The starting design is a 69-residue minibinder that rests two helices and a loop against a mostly helical face of its target, a DUF2203 family protein from Chloroflexota.

Target: METRYFSVEEANELLADIEPLMERLLERRTKVVESRQQIYQLLAAGNSDFGGPAASELAQDFMVIERLARKIRSHGCIIKDLNNGLVDFLSKRDGREIYLCWRYGEPRVEFFHELHMGFKGRQHI

Starting binder: NKREREAELIEKALLILAKEFKKRGVDPEEFSENILEILLDEYYDEDDPEDRKYYEKILKKVKKLIKKQ

In silico complex, binder last:
């Protein structure tokens, strides 16, 4: 399988498909995070009967999150930080490999970083 | 200490979820890192080597427990 490189234009075109998927993923993640406190409190109290409907619902939520993540990845991008909705697209700049970088909530792909850098090291295109 | 207590709670939660995944015919190992990333969000710094090592230790332990169930 050949390595795919994205132009800024290609990455921006994919946001129409990726953004709604990431929105649904992060909404479901918020639901999970709210449930997490209740689960930890029950477990911290000792012998809780956690395993019925609450555990089933949480497992289903993780399955939805994973399905959405796979759909996003199917476009050829990388989910770099699932919790913050951070997506990287492999690209080239001046003959070297870089990642185009988009975070959920940003209106377009406008940043890049070196392969070994992350969000904090990103630069404006 | 606080980190060890958190690890025990996370292990228990993951084991319970693993049982639910098994009921649904899903291999929990396929989801383990995403699950831990979400469950550990406020307690885990991916850039901290100690947190990374500790996280991977929890994951390995949970995978063993899942296989026994």
């Amino acid at each position: 399988m050949e390595t795919r490189y994205f132009s800024v234009e290609e990455a921006n075109e994919l946001l129409a498909d990726i953004e709604p998927l990431m929105e649904r993923l992060l909404e479901r993640r918020t639901k999970v995070v709210e449930s997490r406190q209740q689960i930890y409190q029950l477990l911290a109290a000792g012998n809780s009967d956690f395993g019925g409907p609450a555990a089933s619902e949480l497992a289903q939520d993780f399955m939805v999150i994973e399905r959405l993540a796979r759909k996003i990845r199917s476009h050829g991008c990388i989910i770099k930080d699932l919790n913050n909705g951070l997506v990287d697209f492999l690209s080239k700049r001046d003959g070297r490999e870089i990642y185009l970088c988009w975070r959920y909530g940003e209106p377009r792909v406008e940043f890049f970083h070196e392969l070994h850098m992350g969000f904090k090291g990103r630069q404006h295109i | 200490n606080k980190r060890e207590r958190e690890a025990e709670l996370i292990e228990k939660a993951l084991l319970i979820l693993a049982k639910e995944f098994k009921k649904r015919g899903v291999d929990p190992e396929e989801f383990s890192e995403n699950i831990l990333e979400i469950l550990l969000d406020e307690y885990y710094d991916e850039d901290d080597p100690e947190d990374r090592k500790y996280y991977e230790k929890i994951l390995k332990k949970v995978k063993k427990l899942i296989k026994k169930q």

The binder's first helix lays Leu9, Ile10, Ile16, Leu17 and Phe21 across a hydrophobic patch that includes target Tyr40, Leu43, Phe50 and Phe62. Its second helix also meets Phe62, and the acidic loop that follows pairs with target Arg29 and Arg36.

All structures and outcomes here are computed, not measured. Each variant is compared with its parent, the best design so far, and replaces it only if predicted to bind better.

## Position 34

Might threonine in place of Asn34 make the binder hold the target more poorly? No; it is predicted to bind better, and becomes the parent. Thr34 keeps the hydrogen bond to target Glu66 but leaves Leu82, while binder Phe31 gains packing against target Phe62 and Met63. The branched side chain may help seat the second helix.

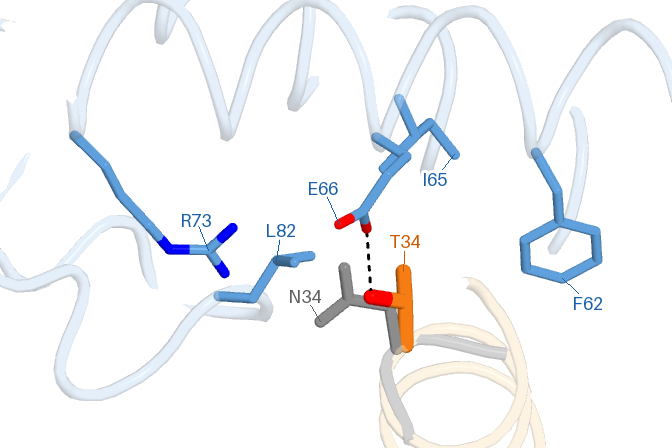
Threonine (new, orange) in place of Asn34 (old, gray), with target Phe62, Glu66 and Leu82 (blue). Dashes in these pictures mark polar contacts in a single prediction; the text counts only contacts that most of the models share.

## Positions 9 and 17

What do asparagine in place of Leu9 and alanine in place of Leu17 do to the interaction? They are predicted to loosen it greatly. Leu9 covers target Tyr40, Leu43 and Ala44 in the parent, and Leu17 covers target Leu58, Ala59 and Phe62. The variant cannot be placed reliably, probably because so much hydrophobic surface is gone.

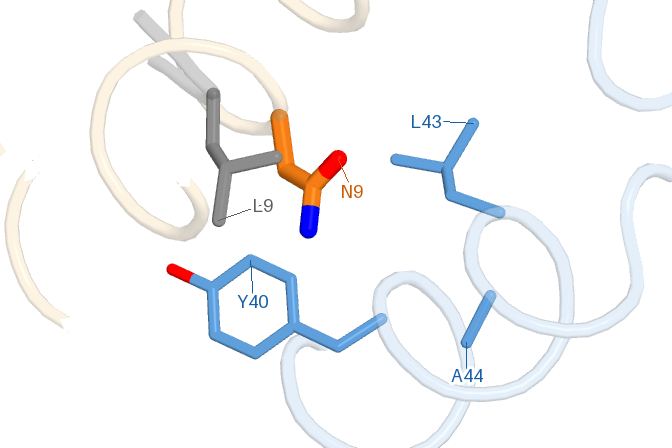
Asparagine in place of Leu9, with target Tyr40, Leu43 and Ala44.

## Positions 20 and 37

Do lysine in place of Glu20 and arginine in place of Glu37 strengthen the binder's hold? No, predicted binding gets weaker. Lys20 adds hydrogen bonds to target Gly51 and Ser56, but binder Arg24 loses its own to Ser56. Arg37 lacks the glutamate's bond to the backbone of target Leu82. These losses may outweigh relief from repulsion near target Asp81.

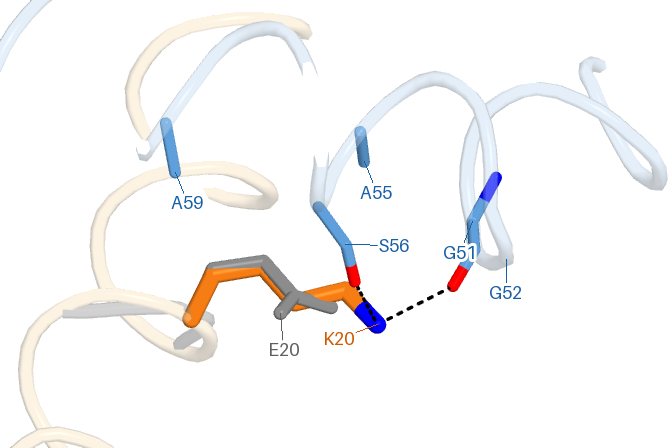
Lysine in place of Glu20, with target Gly51, Ala55 and Ser56.

## Positions 5 and 41

Is it true that glutamate in place of Arg5, with proline in place of Asp41, gives poorer binding? No, predicted binding is comparable, and the parent stays. Arg5 only grazes target Ala44, so Glu5 forfeits little. Pro41 gives up a salt bridge to target Arg29 and a hydrogen bond to Asn83, suggesting that these add little net stability.

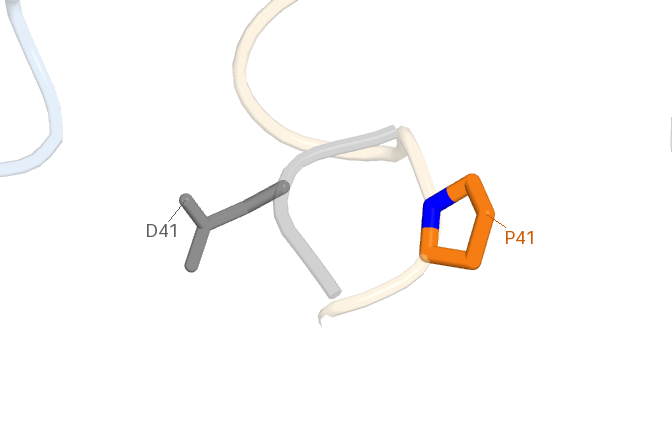
Proline in place of Asp41, with the old binder laid onto the new pose.

## Position 16

Does valine in place of Ile16 make a stronger binder or a weaker one? Neither; modelled binding is equivalent, and the mutation is not kept. Both side chains rest against target Phe50, so isoleucine's extra carbon appears dispensable.

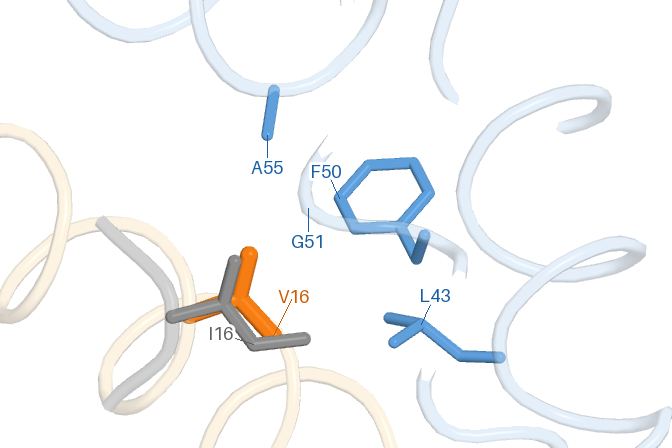
Valine in place of Ile16, with target Leu43 and Phe50.

## Positions 41 and 42

Does the variant with proline in place of Asp41 and alanine in place of Glu42 outperform the parent? No, they are predicted to perform alike. The salt bridges to target Arg29 and Arg36 both vanish, while second-helix packing adjusts. Such ion pairs may barely repay the cost of shedding water.

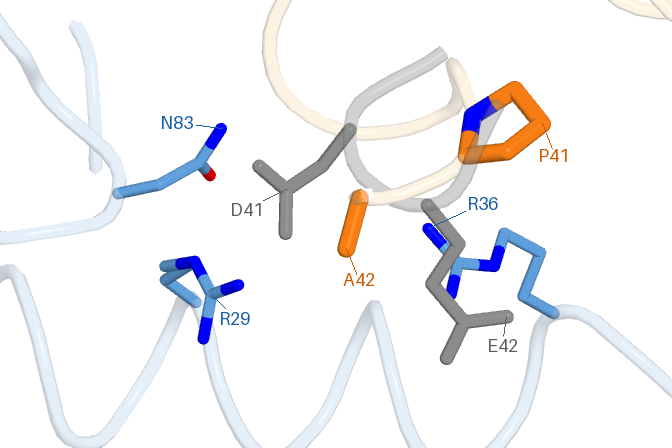
Proline and alanine in place of Asp41 and Glu42, with target Arg29, Arg36 and Asn83.

## Positions 30 and 39

Might the variant with alanine in place of Glu30 and glutamine in place of Leu39 bind more poorly? Yes, poorer binding is expected. Ala30 cannot form the salt bridge to target Arg70. Polar Gln39 keeps its backbone hydrogen bond to target Arg36 but loses leucine's contact with Phe62. Either loss could be responsible.

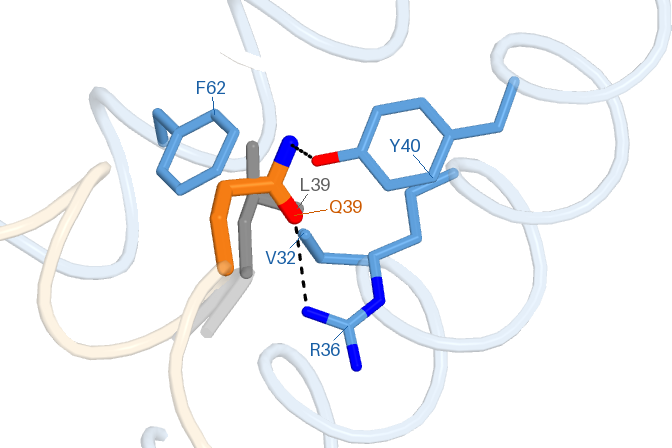
Glutamine in place of Leu39, with target Arg36 and Phe62.

## Positions 20 and 38

What happens to the interaction with leucine in place of Glu20 and tyrosine in place of Ile38? It is predicted to loosen sharply. In the parent, Glu20 lies along target Ala55, Ser56 and Ala59, and Ile38 fits among target Arg29, Phe62, Ile65 and Leu82. Tyrosine may be too bulky there, but the variant has no dependable placement to confirm this.

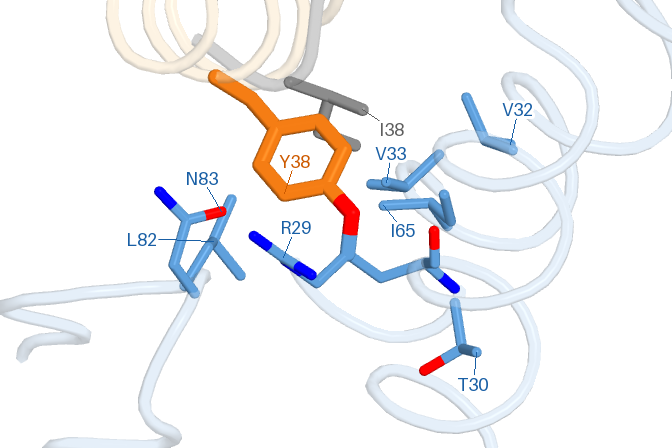
Tyrosine in place of Ile38, with target Arg29, Val32, Ile65 and Leu82.

## Positions 13 and 21

Do phenylalanine in place of Ala13 and methionine in place of Phe21 strengthen the binder's grip? No, computed binding weakens. Where alanine just brushes target Leu43, Phe13 also reaches target Ile39, Tyr40 and Leu58. However, binder Leu9 and Ile10 come off Tyr40, and Met21 lacks the contact with target Met63. The new ring may displace its neighbours.

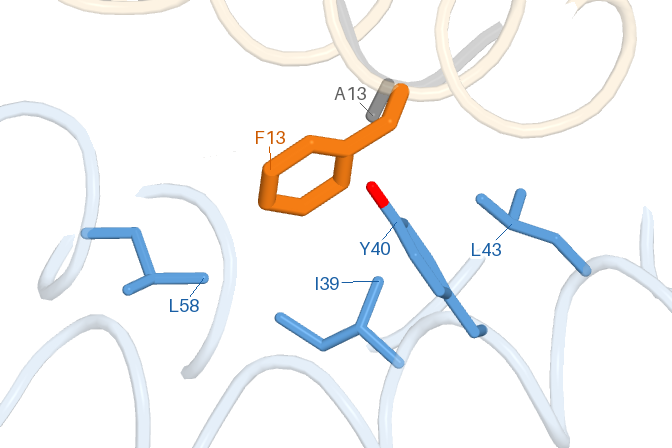
Phenylalanine in place of Ala13, with target Ile39, Tyr40, Leu43 and Leu58.

## Positions 35 and 38

Is binding poorer with valine in place of both Ile35 and Ile38? No, it is predicted to be stronger, and both mutations are carried forward. Each valine retains target Phe62, and Val38 trades target Ile65, Leu82 and a backbone bond to Arg36 for Val32. Binder Phe21 regains Phe62, so the smaller side chains may let both helices settle more snugly.

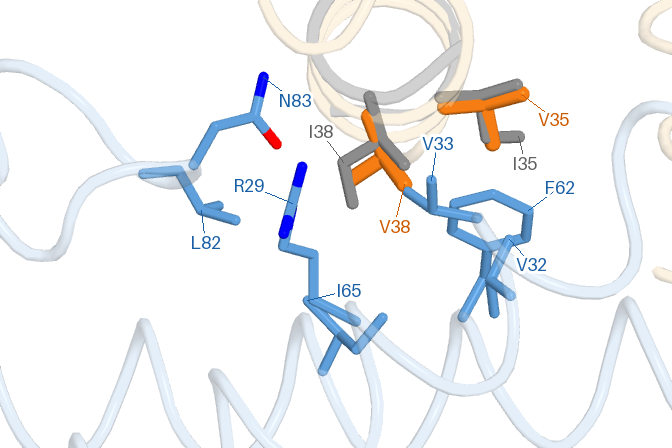
Valines in place of Ile35 and Ile38, with target Arg29, Val32 and Phe62.

## Positions 17 and 21

Which better describes the variant with alanine in place of Leu17 and methionine in place of Phe21: stronger or weaker? A far weaker binder, by prediction. Both positions lose target Phe62, the binder shifts, and its Leu9 and Ile10 leave target Tyr40. The original pair probably anchors the first helix.

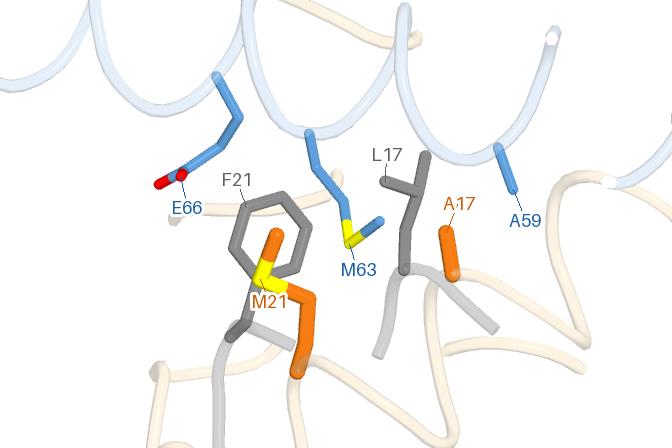
Alanine and methionine in place of Leu17 and Phe21, with target Ala59, Met63 and Glu66, the old binder overlaid on the new pose.

## Positions 13 and 41

Does the variant with phenylalanine in place of Ala13 and methionine in place of Asp41 outperform the parent? No, it is predicted to underperform. Phe13 adds packing against target Ile39, Leu43 and Leu58, while Met41 exchanges salt bridges to target Arg29 and Arg36 for contact with Asn83. An earlier parent tolerates losing Asp41, so suspicion leans toward the ring.

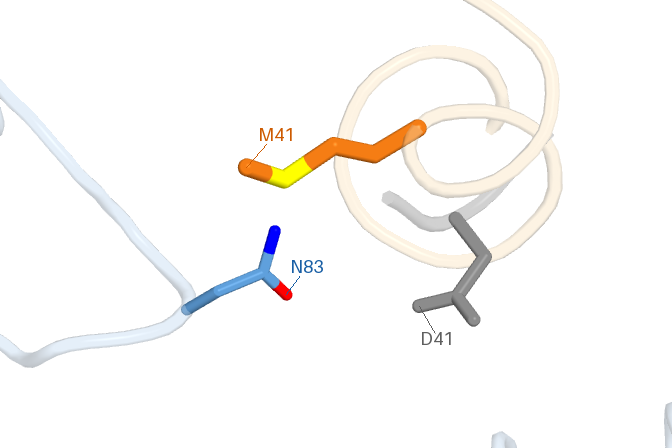
Methionine in place of Asp41, with target Asn83, the old binder overlaid on the new pose.

## Positions 13 and 17

Might phenylalanine in place of Ala13, with valine in place of Leu17, give poorer binding? Yes, poorer binding is expected. Phe13 reaches target Leu58, which the shorter Val17 gives up. Binder Ile10 loses target Tyr40, and binder Phe31 loses target Phe62. Again, filling position 13 seems to cost packing elsewhere, though this mutation never appears alone.

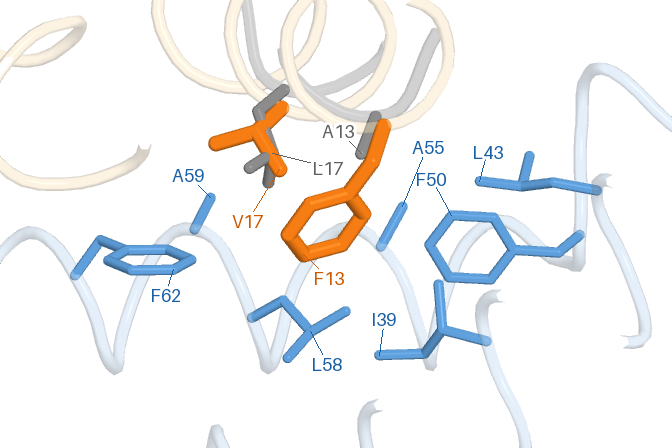
Phenylalanine and valine in place of Ala13 and Leu17, with target Ile39, Leu58 and Phe62.

## Positions 31 and 47

What do leucine in place of Phe31 and glutamate in place of Asp47 do to the interaction? They are predicted to tighten it, giving a new parent. Leu31 keeps only target Glu66, dropping Phe62 and Met63, while binder Val26 picks up Met63. Where Asp47 skims a target loop, the longer Glu47 lies against its Gly118 and Lys120 and hydrogen-bonds to the Lys120 backbone. That reach may help, though the two effects cannot be separated.

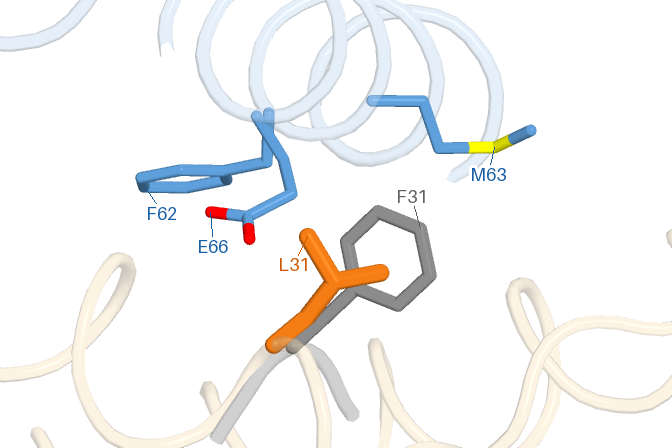
Leucine in place of Phe31, with target Phe62, Met63 and Glu66.

## Positions 16 and 21

Do tyrosine in place of Ile16 and methionine in place of Phe21 strengthen the hold? No, predicted binding gets much weaker. Tyr16 keeps target Phe50 and adds Leu43, but Met21 hardly reaches target Ala59 and Phe62 and loses Met63. A flexible chain seems a poor substitute for the broad ring.

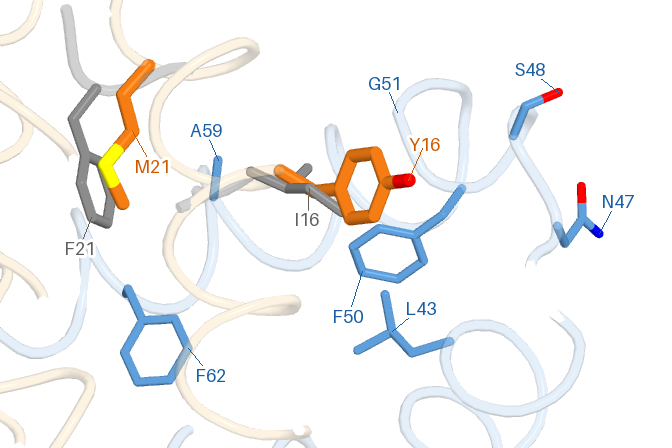
Tyrosine and methionine in place of Ile16 and Phe21, with target Leu43, Phe50, Ala59 and Phe62.

## Positions 40 and 46

Is it true that alanine in place of Leu40, with lysine in place of Glu46, weakens binding? No, modelled binding is stronger, and both mutations are kept. Ala40 gives up only a glancing contact with target Arg36. Lys46 has less contact with target Lys80 but removes a negative charge beside target Asp81, plausibly easing repulsion. Binder Glu6 and the Leu39 backbone also gain hydrogen bonds to target Tyr40.

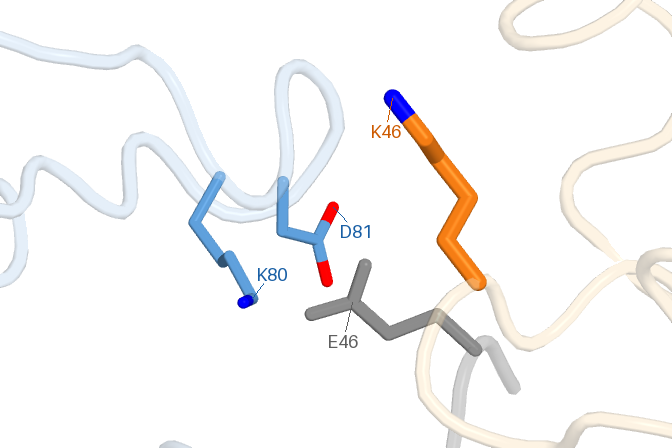
Lysine in place of Glu46, with target Lys80 and Asp81.

## Positions 37 and 39

Does the variant with aspartate in place of Glu37 and phenylalanine in place of Leu39 outperform the parent? No, it is predicted to underperform. The shorter Asp37 loses both packing and a hydrogen bond with target Leu82. Phe39 adds packing against target Val32 and Tyr40 but loses the backbone bond to Tyr40. The added bulk apparently fails to compensate.

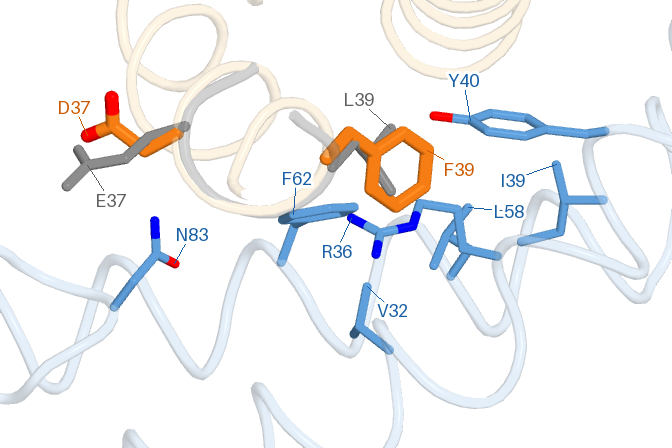
Aspartate and phenylalanine in place of Glu37 and Leu39, with target Val32, Tyr40, Phe62 and Asn83.

## What the target wants

The best design carries Leu31, Thr34, Val35, Val38, Ala40, Lys46 and Glu47, and is predicted to bind far better than the start.

Final binder: NKREREAELIEKALLILAKEFKKRGVDPEELSETVLEVLADEYYDKEDPEDRKYYEKILKKVKKLIKKQ

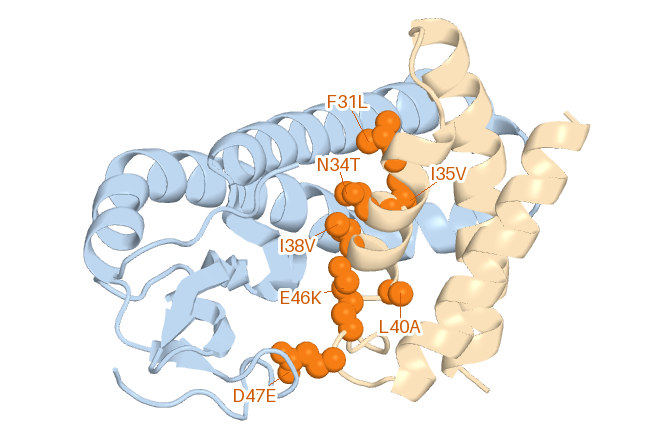
The final complex, with the target pale blue, the binder pale orange and the mutated side chains as orange spheres.

The predictions favor a hydrophobic core of binder Leu9, Leu17 and Phe21 over target Tyr40, Leu43, Ala59 and Phe62, with isoleucine or valine at position 16 against target Phe50. On the second helix they favor modest aliphatic side chains: Leu31, Val35, Val38 and Leu39.

Around this core, they favor Thr34 bonding to target Glu66, glutamates at 37 and 47 long enough to reach the target's backbone, and lysine over glutamate at 46, near target Asp81. The salt bridges from binder positions 41 and 42 appear optional, at least in an early parent.

The predictions argue against shrinking Leu17, putting methionine at 21, making 9 or 39 polar, or adding aromatic bulk at 13, 38 or 39. These warnings all come from paired mutations, so the recurring ones, at 13, 17 and 21, are the best supported.